Engineer: An arginine on one of the target's loops meets the side of this nanobody. The target is the DNA binding domain-containing protein of the methylated-DNA-[protein]-cysteine S-methyltransferase type from Actinomycetes.

Target sequence: MSDRIDPELYAEHVLSCVEQVPRGRVTTYGAIAEVVGAHLGGGGPRQVGSIMASYGGPVPWWRVVRADGSLPASHHDEARQAYLEEGTPLRPSGSVDIRKAFWRPPEIG

Starting nanobody: QVQLVESGGGLAKPGGSLRLSCVATGTLSSNKSMGWYRQAPGKDRELVAEISARRFTNYADSVKGRFTISRDDAKNAVYLQMSDLKSEDTAVYYCNIEEAAKINGRFRYYSYWGQGTRVTVSS

Computed backbone of the complex, before any changes:
Amino acid sequence: MSDRIDPELYAEHVLSCVEQVPRGRVTTYGAIAEVVGAHLGGGGPRQVGSIMASYGGPVPWWRVVRADGSLPASHHDEARQAYLEEGTPLRPSGSVDIRKAFWRPPEIG
Amino acid sequence: QVQLVESGGGLAKPGGSLRLSCVATGTLSSNKSMGWYRQAPGKDRELVAEISARRFTNYADSVKGRFTISRDDAKNAVYLQMSDLKSEDTAVYYCNIEEAAKINGRFRYYSYWGQGTRVTVSS
Repeated sequence: MSDRIDPELYAEHVLSCVEQVPRGRVTTYGAIAEVVGAHLGGGGPRQVGSIMASYGGPVPWWRVVRADGSLPASHHDEARQAYLEEGTPLRPSGSVDIRKAFWRPPEIG
Repeated sequence: QVQLVESGGGLAKPGGSLRLSCVATGTLSSNKSMGWYRQAPGKDRELVAEISARRFTNYADSVKGRFTISRDDAKNAVYLQMSDLKSEDTAVYYCNIEEAAKINGRFRYYSYWGQGTRVTVSS
């Protein structure tokens, strides 16, 4: 079996998952990696993070967070604005309250 | 400067239908999310429906099966077809457009709102 994943196909699946996350909800790098990985046979959260850093600008990037509800450091101000607009549940620290906000991406295929 | 103009609100009877329209003026990217919110007197504004650039939709539970969101990118327009209207649907309806972008290595978020169009459902 092939042990290579087409990088362009992987990125398209990642970005499509992100576009499906509803307002006021979030998912995680790991959850996306699990769903896309189950479909394509590889990849992981670090690769999802790389796709988001390179190609995530035009998608609702603030709706993808780490497992603890935090974002990579450079996005905080714009993400906070988006969370307040969308009514995303936040902890007192300002990170996303994952228990309340988590949305699991649907299985592909 | 982006401005959103809603239209199509008005008075309806229970079980009736209305179609809301929102047209944006100004320059918007093709990679935008569009949606409708509503606010009833004395209540918080709530999401009604949204549609992504890839046409994925999301609806509030209270309107699923009765309302349909759609978009026309050539006109920078978003629509809400409202069917089987109920008194609980009485509210001011607001159009929202969100753009996400990466500009000069920085992630950006922009949110635009219309002035609202009133929907009243009463017998």

Numbering runs sequentially along each chain, with no antibody scheme. What surrounds that arginine?

Analyst: The structures and effects on binding here are all computed, so they are plausible estimates rather than measurements. The arginine, target R23, meets binder Y37, L47 and E50. The binder's CDR2 lies against the target helix bearing E19, while CDR1 and CDR3 reach the loop around target P58.

Engineer: Binder Y109, in CDR3, only grazes target W61. What does Y109R do?

Analyst: Predicted affinity increases, and the change is kept. The arginine rests against target W62 and forms a salt bridge with E85. That pairing probably outweighs the contacts lost between binder L47 and target R23, and binder F56 and target E19.

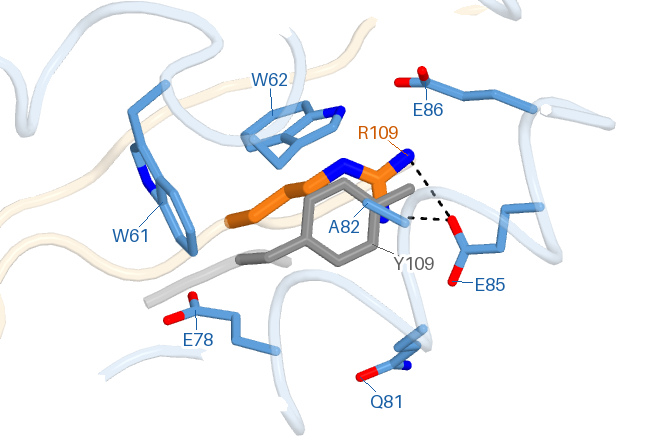
Y109R near target W61, W62 and E85, with the old side chain gray, the new one orange and target residues blue. Here and below, any dashes link polar atoms that lie close in one sampled model; the description keeps to bonds found in a majority of the models.

Engineer: Binder S33, in CDR1, has no steady partner. How about S33D?

Analyst: Predicted affinity decreases sharply, and no reliable binding arrangement emerges. An acid near target R23 looks attractive, so the contacts don't explain this.

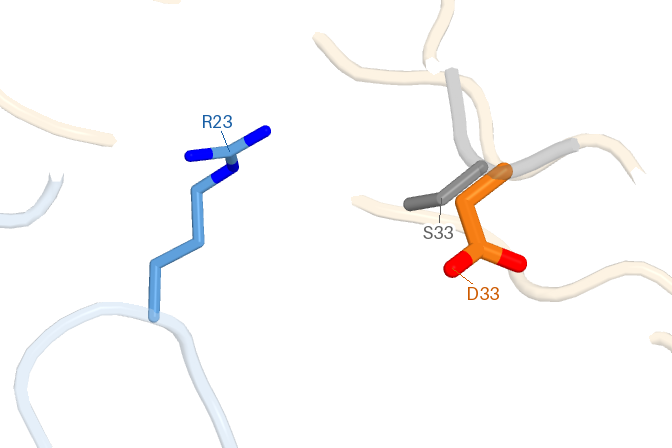
S33D beside target R23.

Engineer: In CDR2, F56 lies against target S16 and Q20. What happens with F56L?

Analyst: There is a large decrease in predicted affinity, and the binder's placement becomes uncertain. Leucine is still hydrophobic, but may not cover the helix as a broad, flat ring does.

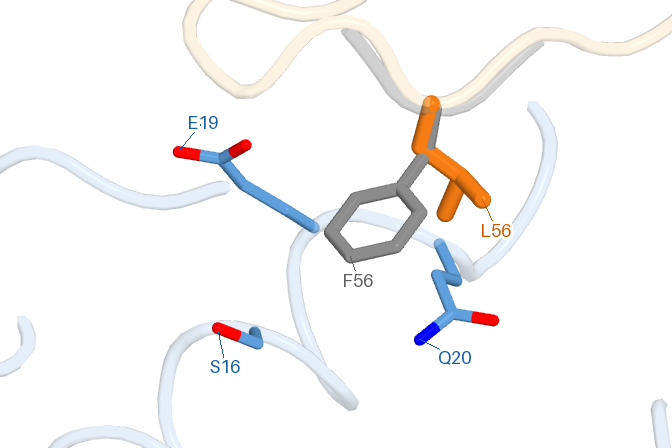
F56L laid onto the earlier design's pose, with target S16, E19 and Q20.

Engineer: E98 in CDR3 sits near a like charge, target E86. And E98N?

Analyst: Predicted affinity decreases greatly, leaving no trustworthy complex. Removing the apparent repulsion is evidently not enough, and a shorter polar side chain may suit this spot poorly.

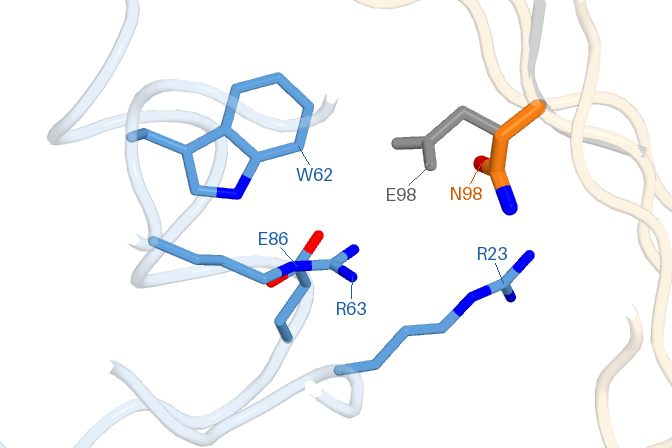
E98N overlaid on the earlier pose, with target R23, W62, R63 and E86.

Engineer: N96, also in CDR3, makes no consistent contact. What about N96Y?

Analyst: Predicted affinity is essentially unchanged. The tyrosine leans on target R23 to no apparent benefit, so the binder keeps N96.

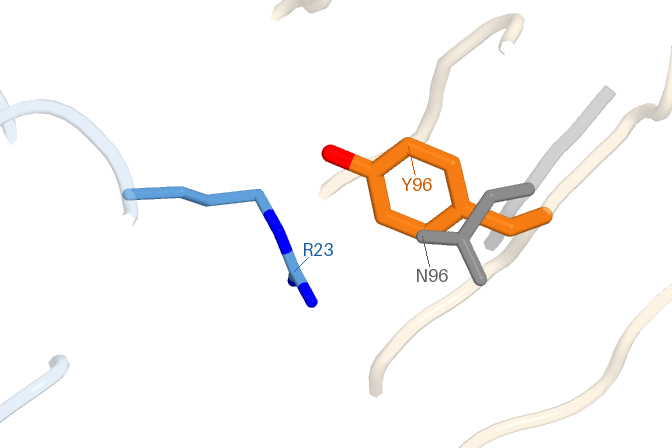
N96Y next to target R23.

Engineer: Binder R109 touches target W62 and pairs with E85. How does R109N fare?

Analyst: It decreases predicted affinity steeply, and the docking is unresolved. Asparagine presumably lacks both the reach to cover target W62 and the charge to pair with E85.

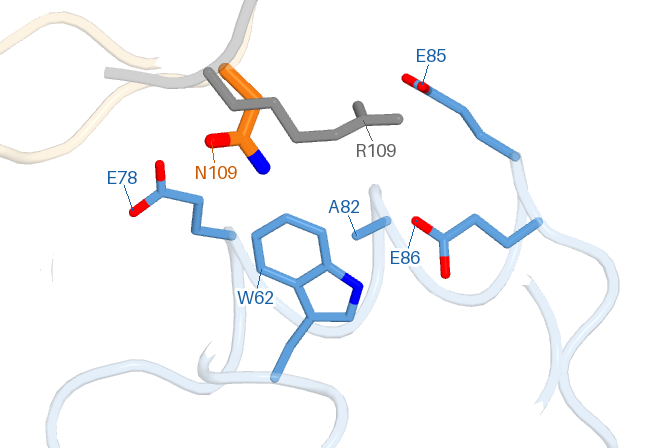
R109N on the earlier pose, with target W62, E85 and E86.

Engineer: N31 in CDR1 rests on target P58. What comes of N31V?

Analyst: A large decrease in predicted affinity, with no dependable structure to inspect. Valine's branching or lack of polar groups might disturb the loop, though the old contact doesn't settle it.

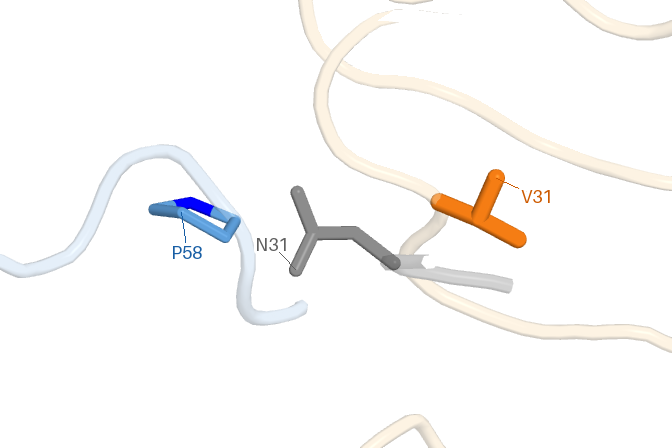
N31V beside target P58.

Engineer: F107 in CDR3 covers target G57 and P58. What does F107V give?

Analyst: Predicted affinity decreases markedly, and the binder has no settled position. Glycine leaves backbone exposed for a ring to lie on, and valine is probably too short to do the same.

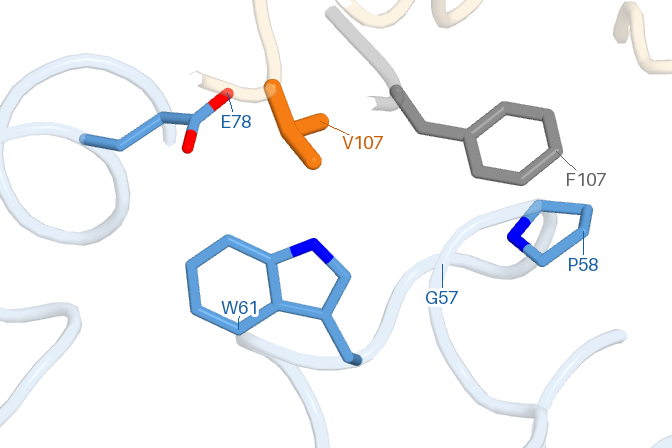
F107V overlaid on the earlier pose, with target G57, P58 and W61.

Engineer: R54 in CDR2 makes salt bridges with target E12 and E19 and a hydrogen bond to S16. And R54H?

Analyst: Predicted affinity decreases a great deal, and the new contacts can't be read reliably. Histidine is shorter and mostly neutral, so it likely gives up those salt bridges.

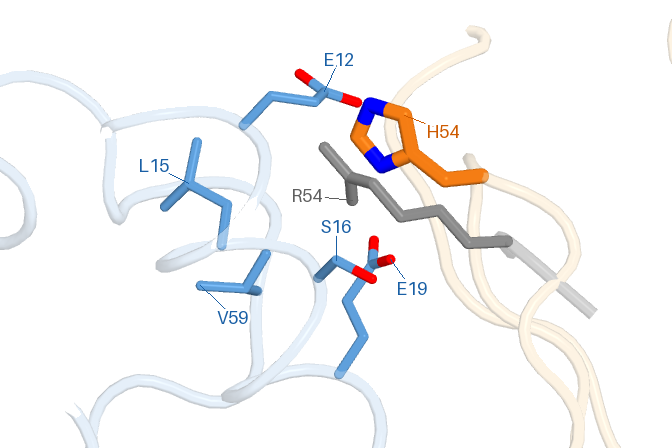
R54H facing target E12, S16 and E19.

Engineer: Nearby, binder S52 hydrogen-bonds to target E19. What about S52L?

Analyst: The variant shows a steep decrease in predicted affinity and no convincing fit. Leucine removes the hydroxyl and may crowd a close polar contact.

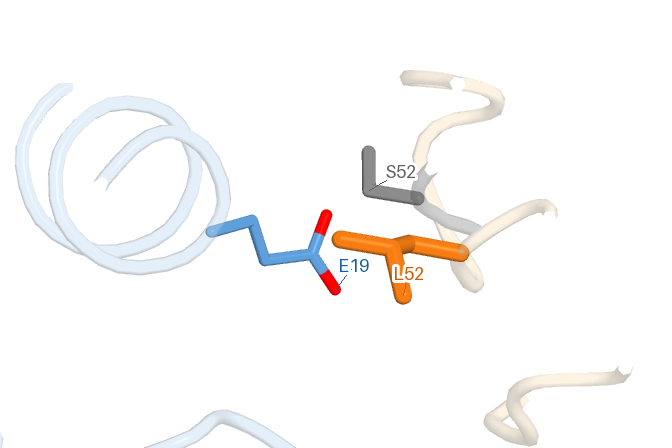
S52L beside target E19.

Engineer: A100 in CDR3 touches target P58. How does A100L turn out?

Analyst: Predicted affinity increases, making Y109R+A100L the best design so far. Leucine reaches target P58, V59, P60 and W62, apparently filling a hydrophobic patch. Binder N31 and A53 gain hydrogen bonds to target P58 and E19 respectively, and binder L47 returns to target R23. Meanwhile, binder F56 leaves target S16, and binder F107 leaves target P58.

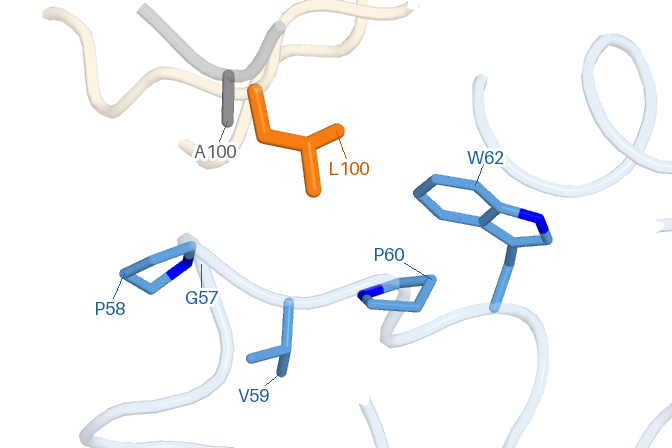
A100L with target P58, V59, P60 and W62.

Engineer: Binder F56 now lies on target E19 and Q20. What does F56H do?

Analyst: Predicted affinity decreases. Histidine keeps only the contact with target Q20. The loss is milder than leucine's was on the earlier design, suggesting that a flat ring helps and a larger, less polar one helps more.

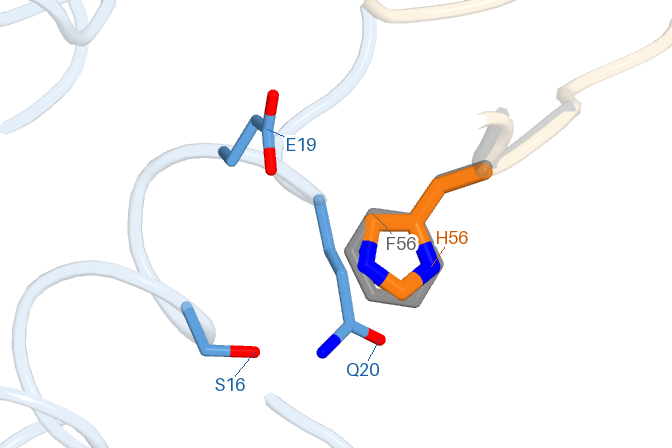
F56H with target S16, E19 and Q20.

Engineer: S111 in CDR3 hydrogen-bonds to target E85. And S111R?

Analyst: That decreases predicted affinity. Arginine does form a salt bridge with target E85, but hydrogen bonds vanish from binder N31 to target P58 and from binder S33 and E50 to target R23. The longer side chain may shift the whole binder.

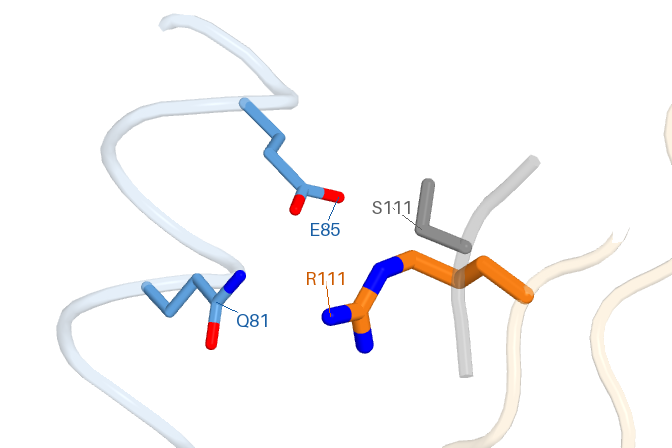
S111R near target Q81 and E85.

Engineer: Binder L100 spans target P58, V59, P60 and W62. What happens with L100E?

Analyst: Predicted affinity decreases drastically, with no credible binding mode. The likely cost is burying a charge against a largely nonpolar surface.

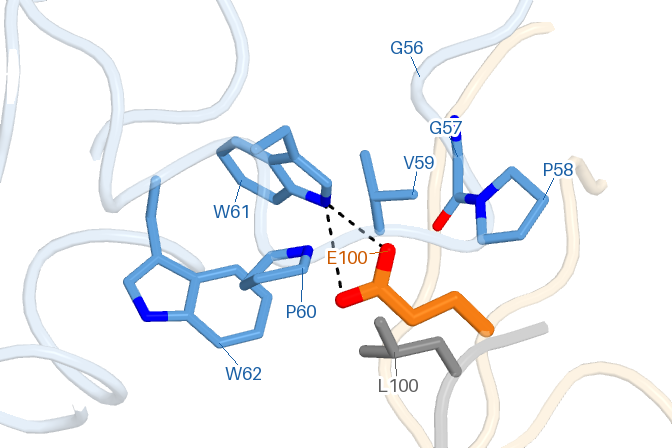
L100E beside the target stretch from G56 to W62.

Engineer: And L100F, replacing the same leucine on that patch?

Analyst: Predicted affinity decreases, though less severely. The ring touches the same target residues, and binder E98 and R109 gain contacts with target R23 and E78 respectively. However, binder N31 and A53 lose their hydrogen bonds, so the extra bulk may unsettle the neighboring loops. L100 stays.

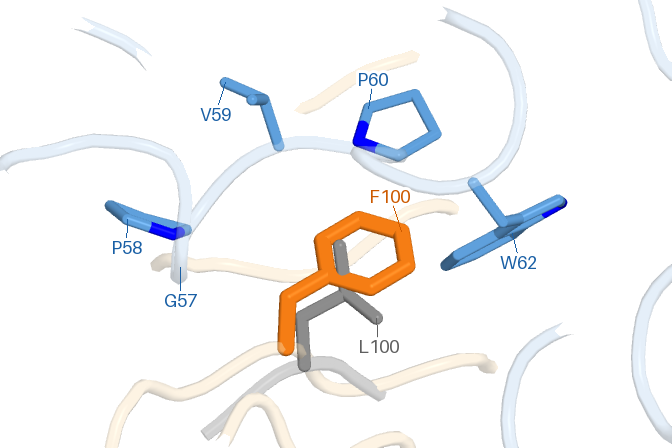
L100F with target P58, V59, P60 and W62.

Engineer: E50 in CDR2 touches target P22 and holds R23 by a salt bridge and a hydrogen bond to its backbone. What about E50S?

Analyst: A large decrease in predicted affinity follows, and the complex is poorly defined. Serine is uncharged and probably too short to replace those interactions.

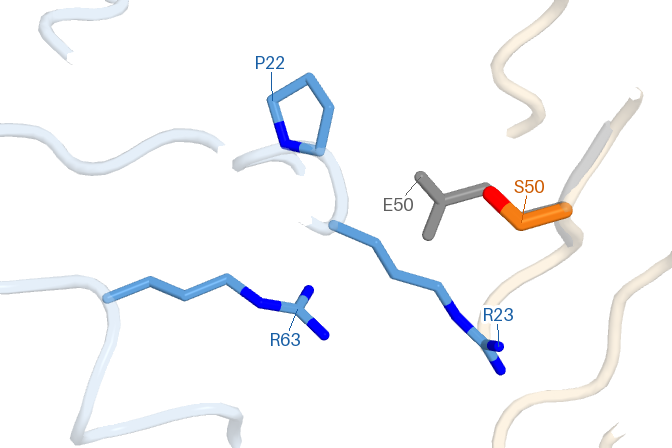
E50S on the earlier pose, with target P22, R23 and R63.

Engineer: Binder E98 now touches target W62 and pairs with R63, while still close to E86. What does E98I do?

Analyst: Predicted affinity increases, and the change joins the best design so far. Isoleucine lies against target R23, binder R109 gains a salt bridge with target E86, and framework W113 touches and hydrogen-bonds to target E85. Since asparagine also removed the charge, on an earlier design, the benefit likely depends on nonpolar packing as well as any relief of repulsion.

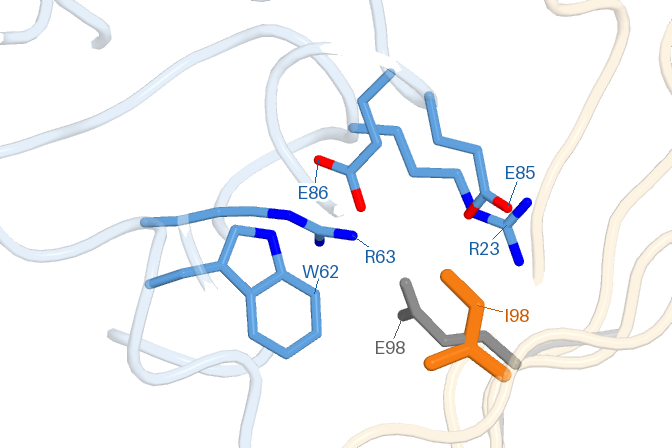
E98I among target R23, W62, R63, E85 and E86.

Engineer: Binder R54 lies along target S16 and E19, holding E19 by a salt bridge and a backbone hydrogen bond. How does R54N fare?

Analyst: Predicted affinity decreases heavily, and the binder's orientation is uncertain. As with histidine, the missing length and positive charge are the likely cause.

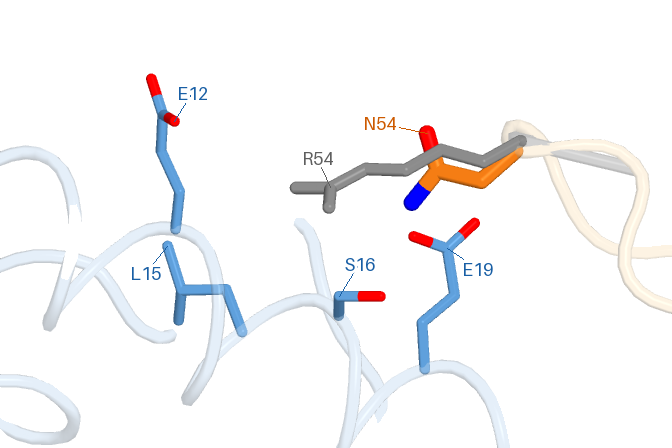
R54N overlaid on the earlier pose, with target E12, S16 and E19.

Engineer: Binder S111 still hydrogen-bonds to target E85. What comes of S111K?

Analyst: Predicted affinity decreases sharply, without a reliable structure. Taken with arginine, this suggests that small size matters more here than complementary charge.

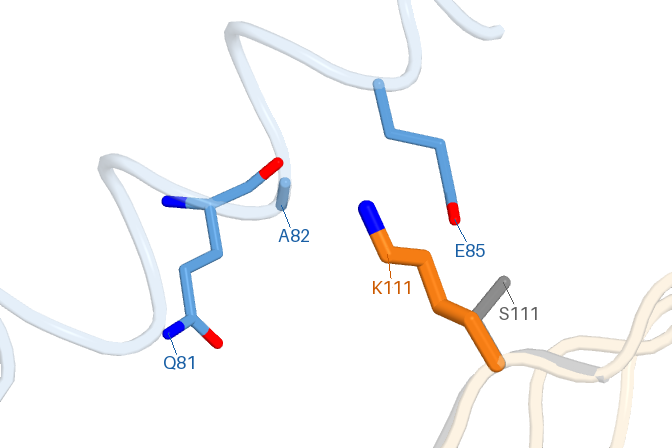
S111K on the earlier pose, with target Q81, A82 and E85.

Engineer: Which design comes out best overall?

Analyst: The one carrying Y109R+A100L+E98I. Its predicted affinity is far above the start's, and its interface is modelled with confidence.

Final sequence: QVQLVESGGGLAKPGGSLRLSCVATGTLSSNKSMGWYRQAPGKDRELVAEISARRFTNYADSVKGRFTISRDDAKNAVYLQMSDLKSEDTAVYYCNIIELAKINGRFRRYSYWGQGTRVTVSS

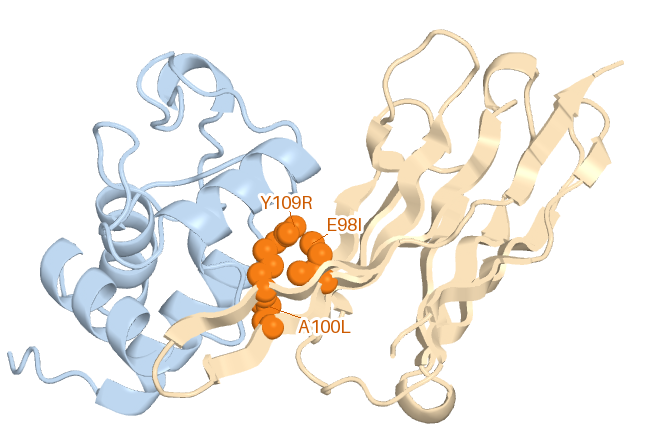
The final complex, with the target pale blue, the binder pale orange and the side chains of Y109R+A100L+E98I as orange spheres.

Engineer: So what does this target want from a binder?

Analyst: The predictions favor enclosing target R23 with an acid at binder position 50 and nonpolar packing at 98, alongside framework Y37 and L47. Around target E19, they favor a small hydroxyl at binder 52, arginine at 54 and a phenyl ring at 56. The target stretch from G56 to W62 suits leucine at binder 100, an aromatic ring at 107 and asparagine at 31. Target E85 and E86 are best met by arginine at binder 109, with serine at 111 bonding to E85.

They disfavor shortening binder residues 50, 54, 107 or 109, putting an acid at 33 or 100, and adding bulk at 52, at 111 or beyond leucine at 100. A new contact, even a salt bridge, is expected to help only when the rest of the interface can accommodate it.